A nanobody against a Geobacteraceae response regulator receiver protein

The target was a response regulator receiver protein from Geobacteraceae. The site bound in the models combined a helical face with the loops beside it.

Target sequence: MARILLIDDDPQVRTVLKGFLQIGGHRVIEAENGRQGQRRLLDEQVDLVITDIVMPESDGFEVIMSSARKDSSLKIIAITGGSPNLTQQTLLTIAQRMPVSKVLAKPVTCEVLLTAVQDALAATAPQQLL

Starting nanobody: EVQLLESGGGEVQPGGSLRLSCAASGFTISGKMMSWYRQAPGKQREWVSVITSGSYTFYAESVKGRFTISRDNAKNTLYLQMSSLRAEDTAVYYCAKVPYRRYDTSDNYWGQGTLVTVKP

Backbone model:
């Protein structure tokens, strides 16, 4: 039961991923590029960001770095299918060194996506040490 | 027409420095993902560095701490500052625009390359 910002510039991919997240009982806020995604973060309460990497107007690395700097408690999952001259493997390797909970390779199955979301959100559970 | 023209390569001794330039025309590099690759003799082309749309920079482990990617938007030029050069850095270096597969129907945004030779 989380508010999830989903950023992907491919409307077909975004529709599929939104459907998966809704099956998991999550509320989805959509953005079609990184600039729109960052505006949504200012305007909405968001528990988790799911962002593609290679996008026009503001790539997912920009989303990750700016979001983590502004709110270190924000959970971030990166996904990528690659680009003709910046391969999926290279992008995954770079993203794993960033402040993200998980990095996923496209195509993403419903089970893989929902498991990653559950794992990322579990890290925000109330501390029993308090 | 999109063009990328690399320059600044040459021969250098181990430990030396070079600055590579990539002049772009037919598009603006501001706000784009741009990258450097290299291809050593007899090897596959490998990724060296990328600069993101927001100008964050990332490097292959083999060059981290020694190479710096940057750009000058006013000159529409990408740079690779190389220092502490080693023999294994000998390669043809290529500048590349990172295309967005969904929005980019062109096959290739590579330059012709510039040769860097680090003498053993």
């Amino acid at each position: 039961m989380a508010r999830i910002l989903l950023i992907d510039d491919d409307p077909q991919v975004r529709t599929v991923l939104k459907g998966f997240l809704q099956i998991g009982g999550h509320r989805v806020i959509e953005a079609e590029n990184g600039r729109q995604g960052q505006r949504r973060l200012l305007d909405e309460q968001v528990d988790l960001v799911i962002t593609d990497i290679v996008m026009p107007e503001s790539d997912g690395f920009e989303v990750i770095m700016s979001s983590a700097r502004k709110d270190s408690s924000l959970k971030i999952i990166a996904i990528t299918g690659g680009s003709p001259n910046l391969t999926q493997q290279t992008l995954l390797t770079i993203a794993q060194r960033m402040p993200v909970s998980k990095v996923l390779a496209k195509p993403v199955t419903c089970e893989v996506l929902l498991t990653a979301v559950q794992d990322a959100l579990a890290a925000t559970a109330p501390q029993q040490l308090l | 027409e999109v063009q990328l023209l690399e320059s600044g390569g040459g021969e250098v001794q181990p430990g030396g420095s070079l600055r590579l330039s990539c002049a772009a025309s037919g598009f603006t590099i501001s706000g784009k993902m741009m990258s450097w690759y290299r291809q050593a003799p007899g090897k596959q082309r490998e990724w060296v560095s990328v600069i993101t749309s927001g100008s964050y920079t990332f490097y292959a482990e083999s060059v981290k701490g020694r190479f710096t990617i940057s750009r000058d938007n006013a000159k529409n030029t990408l740079y690779l500052q190389m220092s502490s050069l080693r023999a294994e850095d000998t390669a043809v270096y290529y500048c590349a625009k990172v295309p967005y597969r969904r929005y980019d129907t062109s096959d290739n945004y590579w330059g012709q390359g510039t040769l860097v030779t680090v003498k053993p």

On the target, the helices presented F61, M65 and I94, bordered by the charged E62, R69 and R97, while the loops supplied V54 to D59, G81 to L86, and M98. Numbering is sequential along each chain and follows no antibody scheme. All structures and binding changes here were computed predictions, not observations. Each mutant of the nanobody was made from the best design so far, the incumbent, and compared with it.

Where Y56Q and Y59D were made in CDR2, predicted affinity fell. The binder's Y56 had rested against target E62 and M65 and hydrogen-bonded to R69, while the backbone of its Y59 bonded to target R97. The mutant could not be placed reliably, so there were no new contacts to explain the loss.

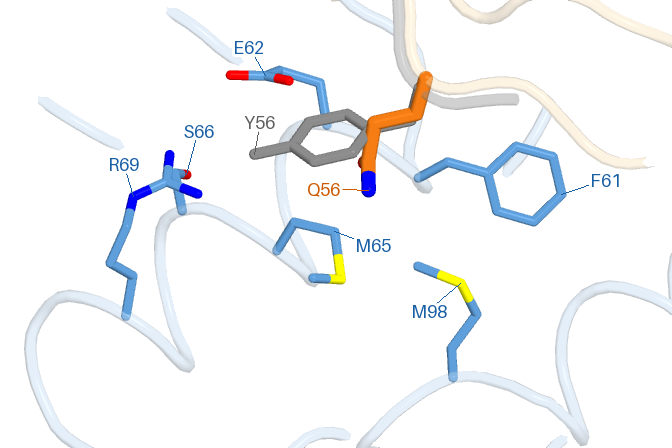
Y56Q near target E62, M65 and R69, with the old side chain gray, the new one orange and target residues blue. The close-ups each come from a single predicted structure, whose polar contacts are dashed; only those that persist from model to model count as bonds in the text.

For V98A with P99N in CDR3, the predicted direction of binding was downward. The valine had touched target L86, and the proline had lain against P84 and N85, its backbone bonded to S83. Again no dependable pose emerged, so lost nonpolar contact with this target loop was only a plausible cause.

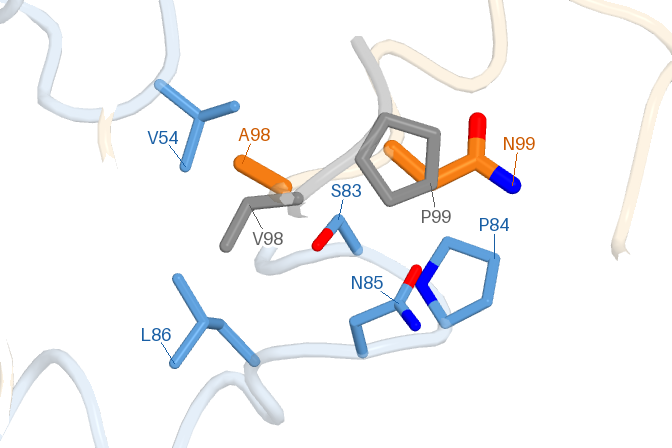
V98A and P99N beside target S83, P84, N85 and L86.

Modelled binding after M33N and F58L remained comparable, and the starting design stayed the incumbent. In CDR1, methionine's contacts with target D59 and F61 gave way to a hydrogen bond from asparagine to D59. In CDR2, phenylalanine had covered target F61, I94 and M98, whereas leucine met M65 and M98. The pose shifted, separating binder Y37 from target N85 but letting binder T52 and G54 bond to target E62, so gains may have offset losses.

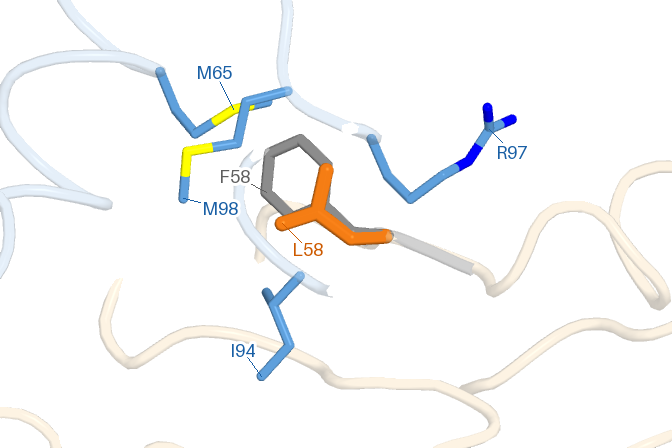
F58L among target M65, I94, R97 and M98, with the old binder laid onto the new pose.

T52S, in CDR2, was expected to strengthen the complex, and it was carried forward. Serine kept threonine's contact with target F61 and also reached E62, forming a hydrogen bond. The backbone of binder G54 and S55 bonded to that glutamate too. Removing a methyl group probably let the turn settle around the carboxylate, a natural partner for hydroxyls and backbone amides.

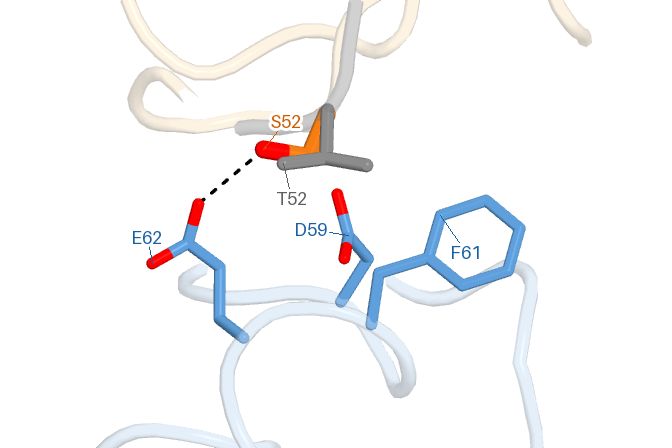
T52S beside target D59, F61 and E62.

The binder with V98I and P99G was predicted to bind more avidly than the incumbent, and replaced it. Valine had touched target V54 and L86, whereas isoleucine lay against N85 and L86. Glycine gave up proline's contact with target P84, but kept the backbone bond to S83 and added one to N85. Binder T105 and N108 came against target P84 and N85 respectively, although binder Y37 lost its packing against the latter. A freer backbone may have fitted this loop better, but neither mutation was tested alone.

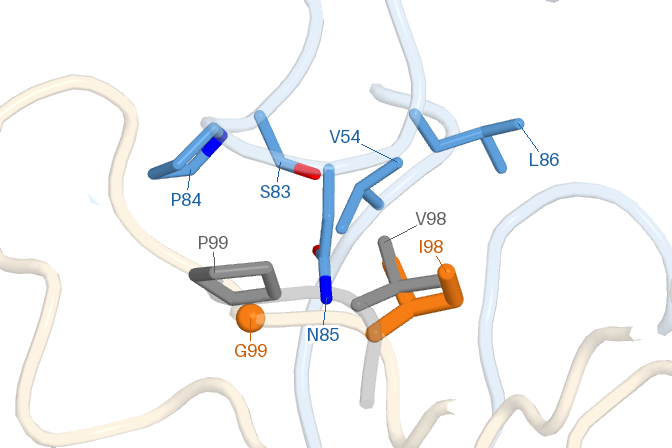
V98I and P99G with target V54 and the loop from S83 to L86.

The Y100S variant was computed to leave the binder less able to bind the target. This CDR3 tyrosine had spanned target V54, M55 and P56, while serine reached only P56, and binder M33 also lost touch with target V54. A small polar side chain apparently covered too little of this largely nonpolar patch.

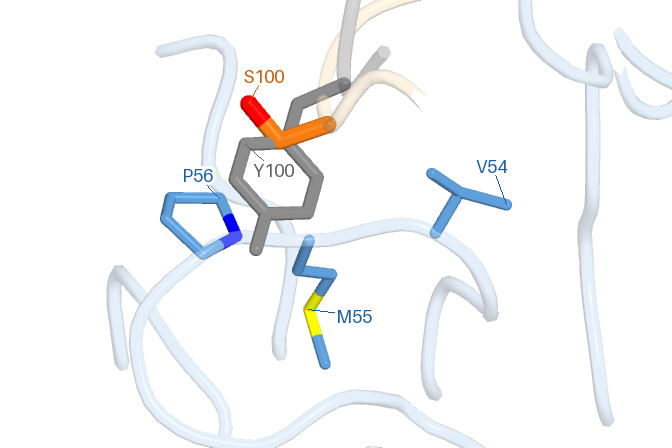
Y100S beside target V54, M55 and P56.

Where F58M and I98N were introduced, predicted affinity dropped steeply. Both replacements kept their predecessors' partners: target F61, I94 and M98 for methionine, and N85 and L86 for asparagine. Binder G99 lost its backbone bond to target S83, but other bonds formed, so the contacts did not explain so large a fall. Placing an amide against leucine may have been costly, as may exchanging a rigid ring for a flexible chain.

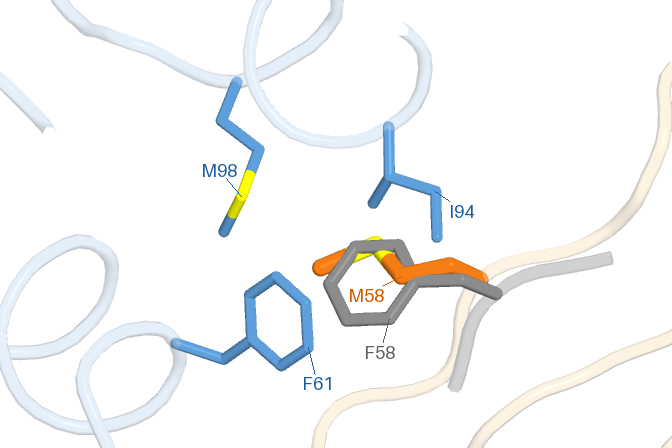
F58M among target F61, I94 and M98.

With N108D in CDR3, the binding prediction moved downward. Asparagine had touched target N85, and aspartate touched P84 as well. Target N85 gained a hydrogen bond from binder W110 but lost the one from the backbone of binder G99. That exchange, or the cost of partly burying a charge against an uncharged loop, could have outweighed the extra contact.

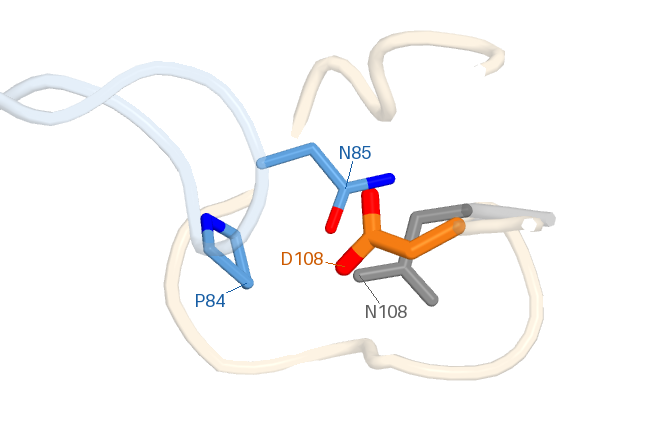
N108D beside target P84 and N85.

Computed binding after M33Y and I98S deteriorated sharply. Methionine had contacted target V54, D59 and F61; tyrosine lay against V54, F61 and L86 and bonded to D59 and the backbone of I53. Serine bonded to the backbone of target N85 but gave up isoleucine's contact with L86. Meanwhile binder S52 switched from target E62 to D59, and binder S53 lost its backbone bond to that aspartate. The new bonds seemingly failed to repay a disturbed CDR2 and a lost hydrophobic side chain in CDR3.

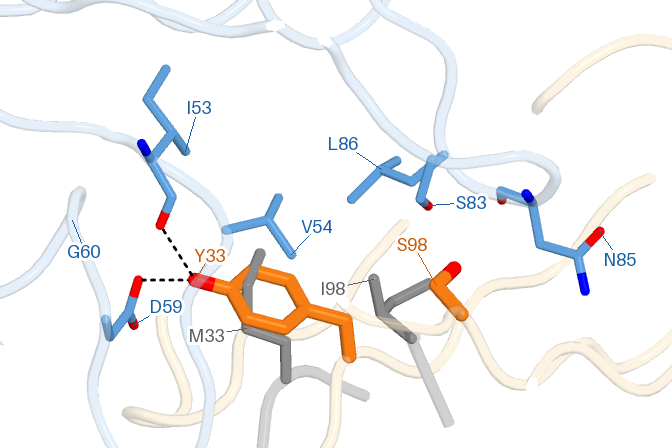
M33Y and I98S with target I53, V54, D59, N85 and L86.

Y56M with F58I was expected to weaken the complex greatly. Methionine met target F61, M65 and M98, abandoning tyrosine's contact with E62 and its bond to R69. Isoleucine retained target F61 and I94 but not phenylalanine's reach to M98. The helical face may prefer broad aromatic rings, although the two losses could not be separated.

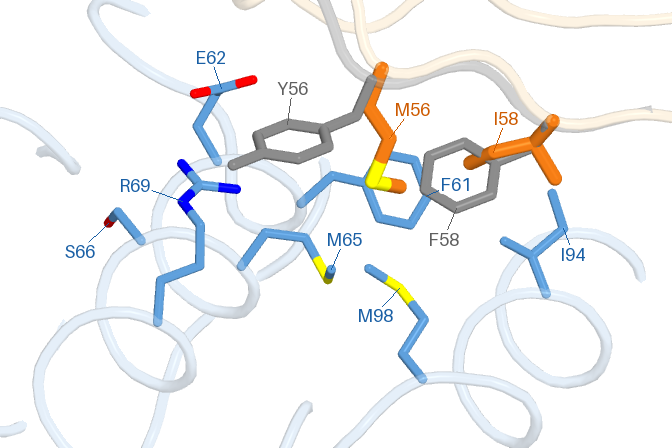
Y56M and F58I against target F61, E62, M65, R69, I94 and M98.

The binder carrying S53I and Y100F was predicted to bind far less avidly than the incumbent. Phenylalanine preserved tyrosine's contacts with target V54, M55 and P56. In CDR2, isoleucine touched target P56, E57 and D59 and kept the backbone bond to D59, but could not make serine's side-chain bonds to it. Binder S52 and G54 also lost their bonds to target E62. This suggested, without proving it, that a bulky hydrocarbon suited this acidic stretch poorly.

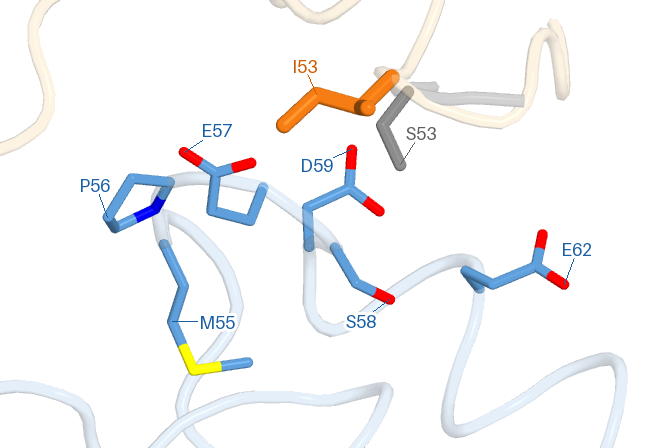
S53I near target P56, E57, D59 and E62.

The variant with F58M and R101V was modelled as much less able to bind. This time methionine held only target I94, losing F61 and M98. The CDR3 arginine had merely grazed target P84, and valine found no stable partner. Binder R102 gained a salt bridge to target D10, but binder G99 lost its backbone bonds to target S83 and N85. Both the helical face and the loop thus appeared less well held.

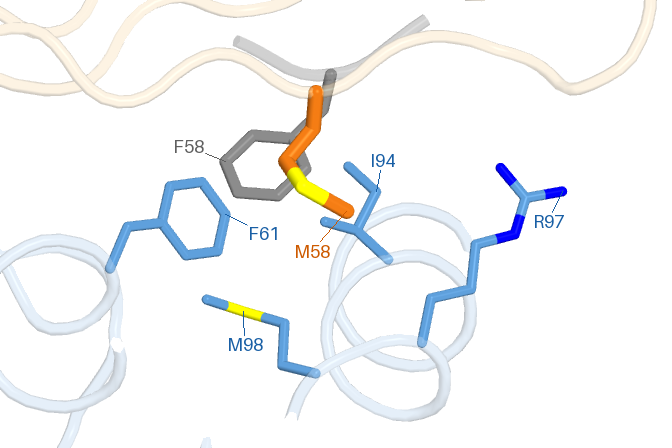
F58M with target F61, I94, R97 and M98.

Where S53T and Y100V were made, predicted affinity climbed, and this mutant became the incumbent. Threonine preserved serine's hydrogen bonds to target D59, added one to the backbone of E57, and nestled against both residues. Valine kept target M55 and P56, though not tyrosine's contact with V54. Adding a methyl while keeping the hydroxyl looked the likelier source of the gain, but the pairing left that open.

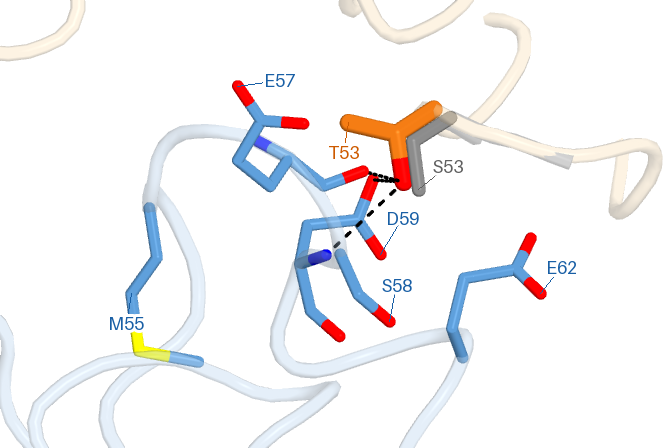
S53T beside target E57, S58 and D59.

For I98L with V100W, the computed trend in binding was steeply downward. Leucine, like isoleucine, touched target N85 and L86, but tryptophan lost valine's hold on M55 and P56 and only brushed V54. The pose shifted, and binder W47, S52 and T53 lost packing against target L86, E62 and E57 respectively. The indole may have been too large, though leucine's different branching could also have mattered.

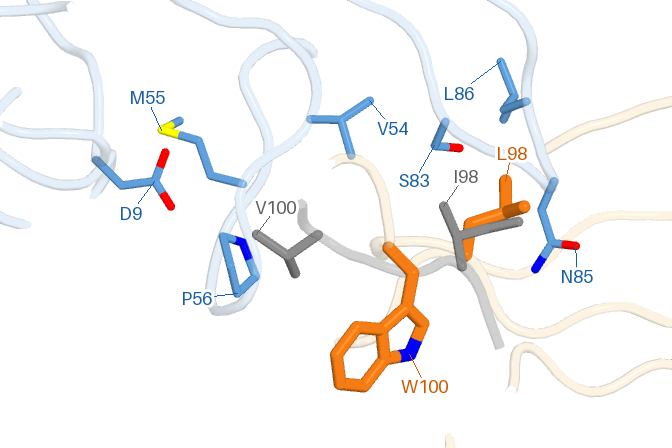
I98L and V100W with target V54, M55, P56, N85 and L86.

Predicted binding deteriorated after T53S and G99P, both returns to starting residues. Serine still bonded to target D59 but lost threonine's contacts with E57. Proline lay against target P84 and N85 and kept the backbone bond to S83, but lacked glycine's bond to N85, consistent with its having no amide hydrogen. Binder R101 also lost a salt bridge to target D9. Either mutation could have contributed.

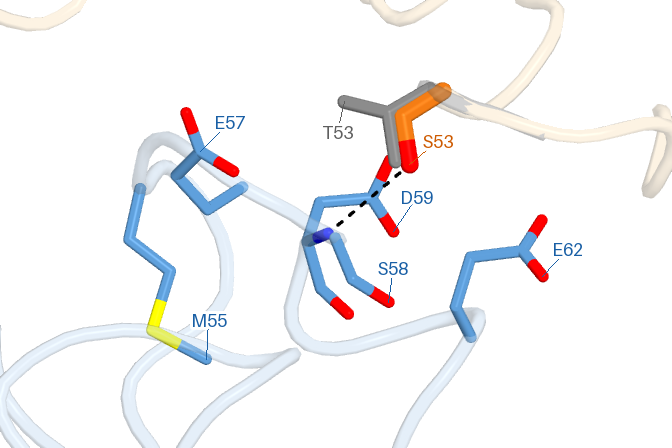
T53S beside target E57, S58 and D59.

The best design overall carried T52S, S53T, V98I, P99G and Y100V. It was predicted to bind far better than the start, with a confidently modelled interface.

Final nanobody: EVQLLESGGGEVQPGGSLRLSCAASGFTISGKMMSWYRQAPGKQREWVSVISTGSYTFYAESVKGRFTISRDNAKNTLYLQMSSLRAEDTAVYYCAKIGVRRYDTSDNYWGQGTLVTVKP

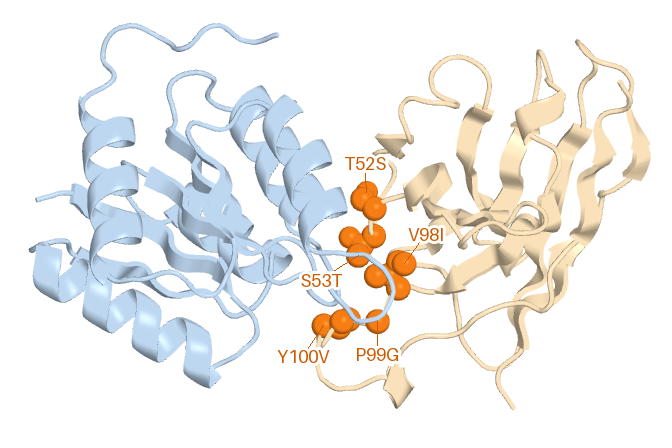
The final complex, with the target pale blue, the binder pale orange and side chains that differ from the start as orange spheres.

Against the target's acidic E57, D59 and E62, the predictions favored small hydroxyl side chains in CDR2: serine at binder position 52, the only gain isolated by a single mutation, and probably threonine at 53. Over the target's helical face they favored aromatic Y56 and F58 on the binder, although leucine at 58 was tolerated alongside M33N. Binder M33 and the unvaried framework W47 supplied further nonpolar contact. In CDR3 they favored isoleucine at 98 against target L86, paired with glycine at 99 for backbone bonds to target S83 and N85, along with a moderately sized hydrophobe at 100 and neutral asparagine at 108.

The predictions argued directly against serine at binder position 100 and aspartate at 108. On the weaker evidence of paired mutations, they also disfavored small or polar residues at 98, tyrosine at 33, isoleucine at 53, methionine at 58 and tryptophan at 100.